# Antibody variants against a bacterial SCP2 domain-containing protein

Target, a bacterial SCP2 domain-containing protein: MKFSLLLFLIGAKLRLTGLASGEFRKLLRRERFILVIGTADGSRARTFRVGNGWARSRRGADPRADTELVWCDPETAACIMLSKNELDVYSAIGSSKLRILGNFKYAMWFMRLAG

Starting antibody Fv, with its heavy and light chains each numbered sequentially: VH: QVQLVQSGAEVKKPGSSVKVSCKASGGTFSDAIVSWVRQAPGQGLEWMGWILPEDGDTNYAQKFQGRVIITADESSNTAYMELNSLKSEDTAVYYCAKIDPFFYDPETGTFPLIPDIWGQGTMVTVSS VL: DIVLTQTPLSLPVSLGDQASISCRSSQSVVKGFISNFLHWYLQKPGQSPKLLIYKNSYRASGVPDRFSGSGSGTDFTLKISRVEAEDLGVYFCSQFDSDDRFTFGAGTKLELK

A model of the two together, with the target as the first chain:
């Protein structure tokens, strides 16, 4: 699966789940943050805004991001994110395939929210 | 109600190129995927490629890789399909179709990705 | 790539008959964020394809209840309980595969005897 399609669909999932579930919307009120998922060469990025009971996304990297998830390349990112295995994500961090910049708490929160 | 309106029919010579447009009206290509599909006379449907209009990222069928260029102008709500080095076998009706993620399946956590809204089609005839 | 095999390729009927169209997928595995659910389209002469059934069995808006879809895994069926004249045309099955590609069956032409 292409990285840009995957990020687009993660954004769609968060939006559609928020529209369908008041309990999910309450979960979205617990935190307020801006998170970017992108690639090391800067060629691909998507910004996720979470807060006030909503989640939204848009193409590009917002420089105001509290947290950045920086993948080494889009193919590695798609493979690991689609595995649905937390150990693969932790291994990616340990092997520098994924770098987390800024507030690590929001990275962990977002991965639970999106998964 | 979203409608997809395509450019008019074209007659082309072998070796030339064609560029077909697909404009959304009554809605937007934001948060959508646009797919291009062709149908030769009396034949089935053949997928050519898709684009994410917001990102500009594409995926092409192997058969058309190197000959097809799919683009989008998000500000004008228009997608384009360009097919180069035309052959008589490229004579077909060319369709655009919009894919909306609203069909998300919460039970499996997956998207079925369904071309739901189709343009009227554009006949492209390639002849000497 | 997924290969979708439709049978029959031509289905002659009389009005009022029950009709059954089959689609077999070469791949059954749902991978990641994308589902391999099967969809059905009807294309009437001179028209673009119209969505009929999505996610194996759900009728699209405005589709009469005489249409039903069933199946899972690799084997899928579209049934029409009582064929009407407006049902004549070509039926296509479709899937989105694990390589981010759309695939269509070759089509089944529903036509009068």

All structures and binding effects described here are computed predictions, not measurements.

## Heavy W50G + heavy L113M + light F33K

How does the starting design, the first reference, respond to these replacements in CDR-H2, CDR-H3 and CDR-L1?

Prediction: The modelled interface deteriorates sharply, and the variant cannot be placed reliably on the target. In the reference, heavy W50 rests against target L5, heavy L113 grazes L9, and light F33 covers L6, L9, I10 and K13. Removing both aromatic rings plausibly uncovers this largely hydrophobic helix face, although the loss cannot be assigned to any single replacement.

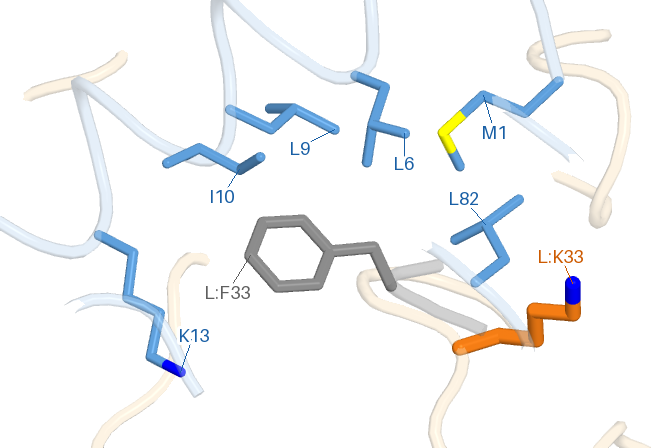
Light F33K laid onto the earlier pose near target L6, L9, I10 and K13, with the old side chain gray, the new one orange and target residues blue. Only one of the repeated predictions is pictured each time, with dashes for its possible hydrogen bonds; a bond that most other predictions lack is treated as absent in the text.

## Heavy F102G

What happens when this CDR-H3 side chain is removed?

Prediction: Predicted affinity rises, and the variant becomes the reference. Heavy F102 lies against L16 on the target helix, whereas glycine only brushes it. Reduced contact does not explain a gain; perhaps glycine lets the loop settle more comfortably.

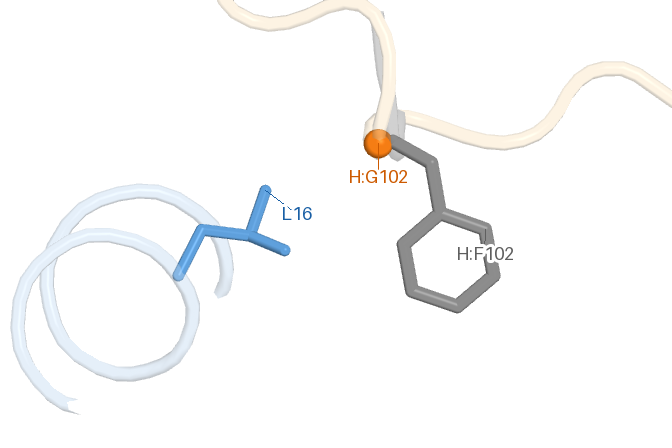
Heavy F102G beside target L16.

## Heavy D55W + heavy D57N + light I34M

What follows from replacing two CDR-H2 aspartates along with a CDR-L1 isoleucine?

Prediction: The variant is a much poorer predicted binder. Heavy W55 spreads over target S4, L7, A45, R46 and R59 but gives up the aspartate's salt bridge to R46. Heavy N57 keeps a hydrogen bond to target S4 and loses the salt bridge to K2.

The binding pose shifts, light M34 leaves target M1, and light D100 loses its hold on M1 and the K2 backbone. Wider packing seems not to compensate, though the individual effects cannot be separated.

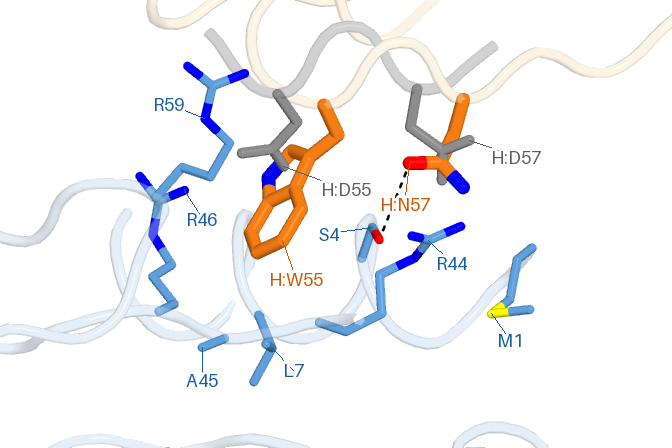
Heavy D55W + D57N among target S4, R44, R46 and R59.

## Heavy D57K

What does a charge reversal at this CDR-H2 position do?

Prediction: It is predicted to weaken binding greatly, leaving no dependable model of the complex. Heavy D57 forms a salt bridge with target K2 and a hydrogen bond with S4. Lysine cannot accept that hydrogen bond and would probably be repelled by K2.

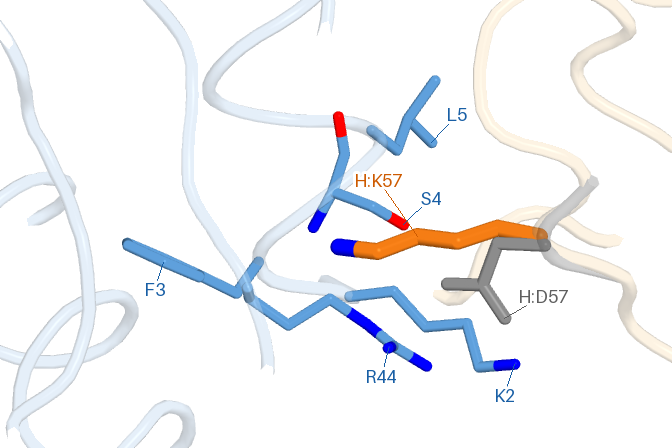
Heavy D57K laid onto the earlier pose near target K2, S4 and R44.

## Heavy E54F

How does an aromatic ring fare in place of this CDR-H2 glutamate?

Prediction: Predicted affinity falls steeply. Heavy E54 forms salt bridges with R46 and R58 on the target's strands and a hydrogen bond with the R59 backbone. Phenylalanine lies against target F8, R46 and R59 but can make none of those polar bonds. Heavy D55 also trades its R46 salt bridge for a hydrogen bond to S4. This arginine cluster appears to need a complementary charge more than extra packing.

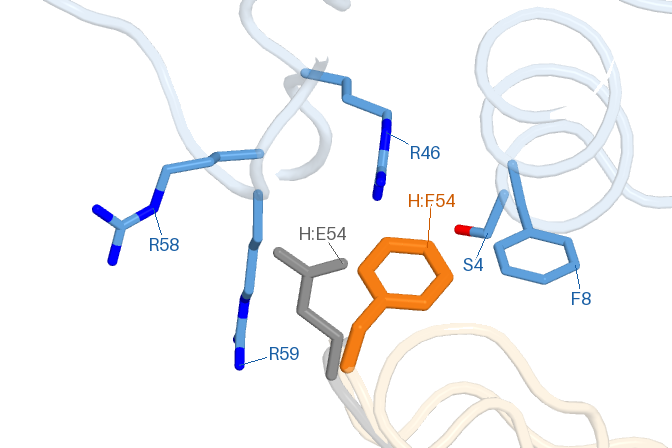
Heavy E54F with target F8, R46, R58 and R59.

## Heavy A32I

What is the effect of a larger hydrophobic residue here in CDR-H1?

Prediction: The replacement is predicted to be deleterious. Alanine and isoleucine both make only glancing contact with target F8. Elsewhere, heavy F103 gains packing against target L16, and the backbones of heavy G109 and light G32 gain hydrogen bonds to K84. These additions do not account for the decline, which may reflect crowding within the antibody.

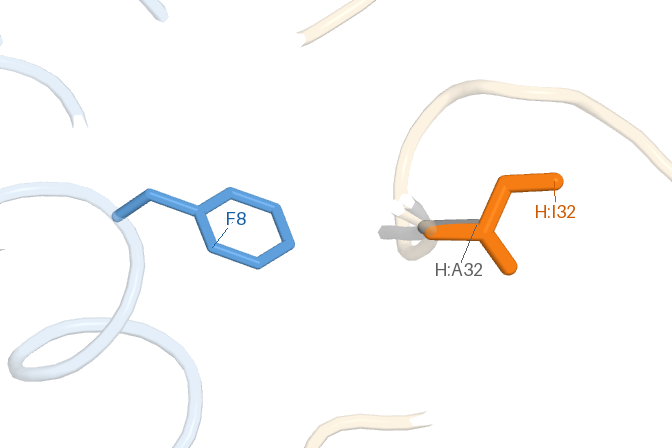
Heavy A32I near target F8.

## Heavy A32E

And what about a negative charge at the same position?

Prediction: The modelled interface deteriorates severely. Glutamate still just skims target F8, so the contacts offer no explanation. Both replacements at heavy 32 suggest limited room, and glutamate may carry the added cost of an unpaired charge.

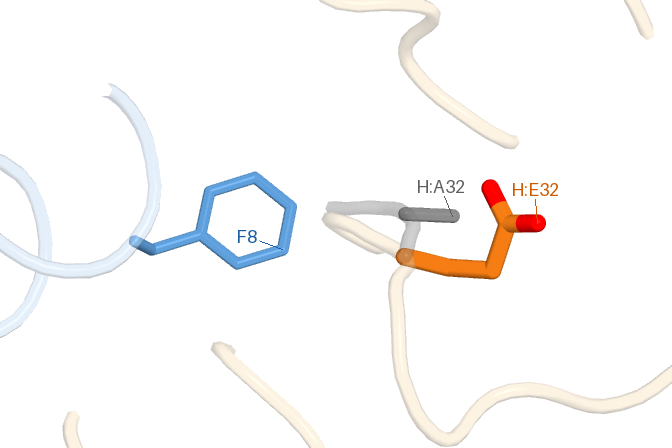
Heavy A32E near target F8.

## Heavy D55A

What happens when this CDR-H2 aspartate is trimmed to alanine?

Prediction: This variant is a poorer predicted binder than the reference. The salt bridge to target R46 disappears, contact with R59 becomes faint, and heavy I33 no longer packs against target F8. Losing an acid beside the arginines is a likely cause.

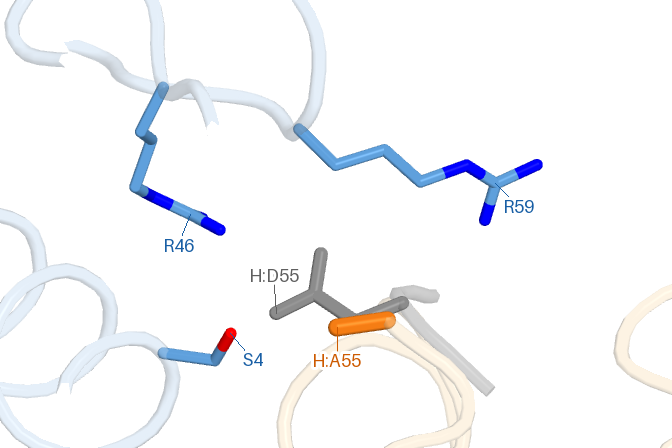
Heavy D55A with target S4, R46 and R59.

## Heavy P101V

How does valine compare with proline at this CDR-H3 position?

Prediction: The modelled interface improves, making this variant the new reference. Valine retains proline's contacts with target F8 and A12 and also reaches L16. Heavy P106 gains contact with target A20, while heavy D55 loses its salt bridge to R46. A branched hydrophobic side chain may fit the helix surface better, and releasing proline's backbone constraint could also help.

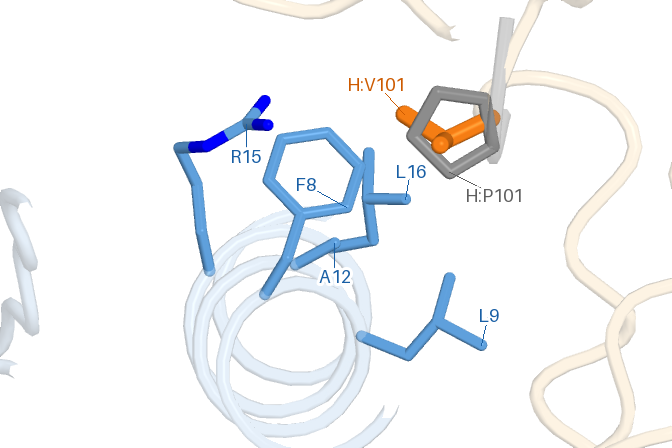
Heavy P101V against target F8, A12 and L16.

## Heavy D55N

What does the aspartate's uncharged counterpart do in CDR-H2?

Prediction: Predicted affinity falls. In this reference, heavy D55 is only loosely in touch with target S4, R46 and R59, and asparagine retains faint contact with just S4 and R59. Heavy E54 gains target F8 but loses its packing and backbone hydrogen bond with R59, and heavy L52 leaves S4. Together with D55A, this suggests that the negative charge helps seat the loop even without a steady salt bridge.

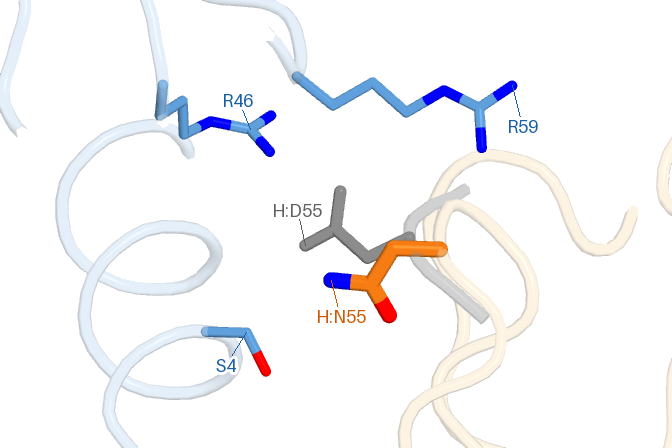
Heavy D55N with target S4, R46 and R59.

## Light F33K

How does this CDR-L1 replacement behave on its own?

Prediction: It is predicted to be strongly deleterious. Phenylalanine's packing against target L6, L9, I10 and K13 is lost, and lysine merely brushes M81 and L82. A charged side chain is probably a poor cover for this hydrophobic patch, especially beside the positive K13. This replacement could explain much of the first variant's loss, without clearing the two that accompanied it.

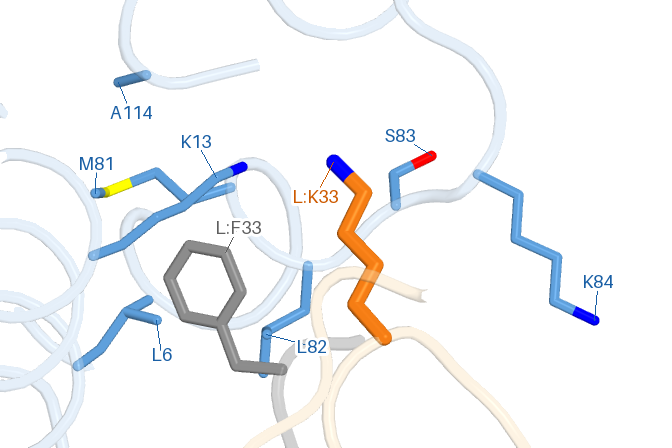
Light F33K with target L6, K13, M81 and L82.

## Heavy I33Y + heavy N59K + light F33V

What results from changing CDR-H1, CDR-H2 and CDR-L1 together in this way?

Prediction: The combination is predicted to weaken binding drastically, and no trustworthy pose emerges. In the reference, heavy I33 sits against target L5 and F8, heavy N59 has no consistent contact, and light F33 covers its hydrophobic patch. Tyrosine may be too bulky, lysine adds positive charge against a basic target, and valine may be too short to replace the ring. Their separate contributions remain unknown.

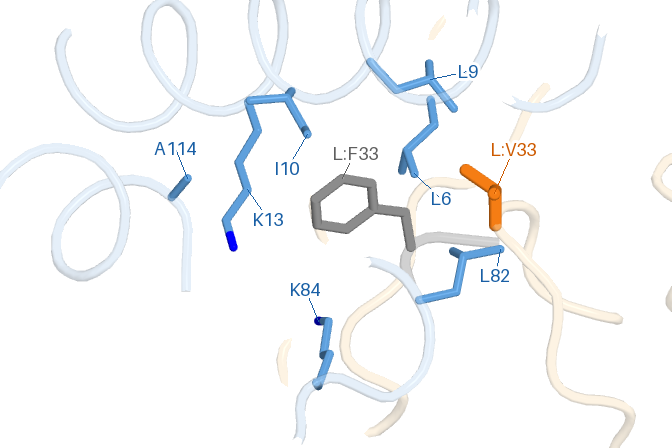
Light F33V laid onto the earlier pose near target L6, L9, I10 and K13.

## Heavy Y104F

What is the effect of removing this CDR-H3 hydroxyl group?

Prediction: The modelled interface deteriorates. Phenylalanine preserves tyrosine's packing against target K13 and L16 but loses both packing and a hydrogen bond with T17. The hydroxyl therefore appears useful at this polar spot on the helix.

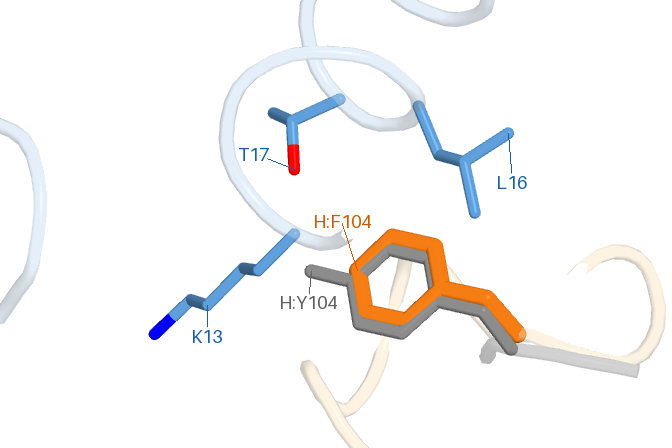
Heavy Y104F with target K13, L16 and T17.

## Heavy G109D + heavy P115L + light I34V

How do these replacements in CDR-H3 and CDR-L1 fare together?

Prediction: The variant is a better predicted binder and becomes the reference. Heavy G109 has no lasting target contact, whereas aspartate forms salt bridges with target K13 and K84. Light V34 packs against target M1, where isoleucine only grazes L9. Heavy 115 makes no consistent contact with either side chain.

Heavy E54 gains packing against target R58, and heavy D55 recovers its R46 salt bridge. Meanwhile, heavy Y104 loses L16 and its T17 hydrogen bond, and heavy P106 leaves A20. The new salt bridges are an attractive explanation for the gain, but no variant isolates them.

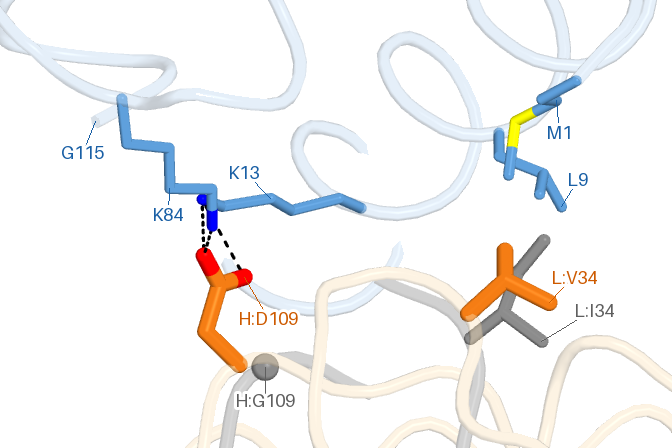
Light I34V + heavy G109D with target M1, L9, K13 and K84.

## What the predictions favor

The best design overall carries heavy P101V + F102G + G109D + P115L and light I34V. It is a far better predicted binder than the starting design, with a confidently modelled interface.

Final sequence: VH: QVQLVQSGAEVKKPGSSVKVSCKASGGTFSDAIVSWVRQAPGQGLEWMGWILPEDGDTNYAQKFQGRVIITADESSNTAYMELNSLKSEDTAVYYCAKIDVGFYDPETDTFPLILDIWGQGTMVTVSS VL: DIVLTQTPLSLPVSLGDQASISCRSSQSVVKGFVSNFLHWYLQKPGQSPKLLIYKNSYRASGVPDRFSGSGSGTDFTLKISRVEAEDLGVYFCSQFDSDDRFTFGAGTKLELK

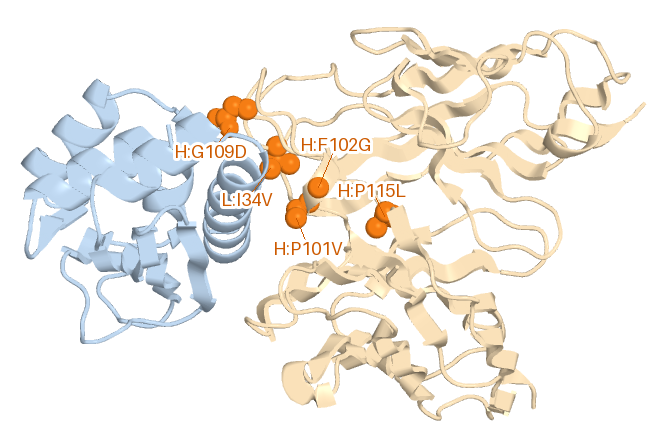
The final complex, with the target pale blue, the binder pale orange and side chains that differ from the start as orange spheres.

The predictions favor hydrophobic cover for the target's helix. Light F33 supplies a ring over target L6, L9 and I10, while heavy V101 fits against F8 and A12. Heavy I33, W50, L52 and F111 complete this surface, although none is tested alone. Tyrosine is preferred to phenylalanine at heavy 104, glycine to phenylalanine at heavy 102, and alanine to either larger residue tried at heavy 32.

Around that surface, the target's positive charges favor acids. Heavy E54 and D55 meet the R46, R58 and R59 cluster, and heavy D57 bonds to S4 while pairing with K2 or, in the final model, R44. Heavy D31 pairs with target R15 and heavy D109 with K13 and K84, though their individual value is untested.

The changes to avoid, on these predictions, are neutralizing or reversing the CDR-H2 acids, trading their salt bridges for aromatic bulk, enlarging heavy A32, and putting lysine in place of light F33.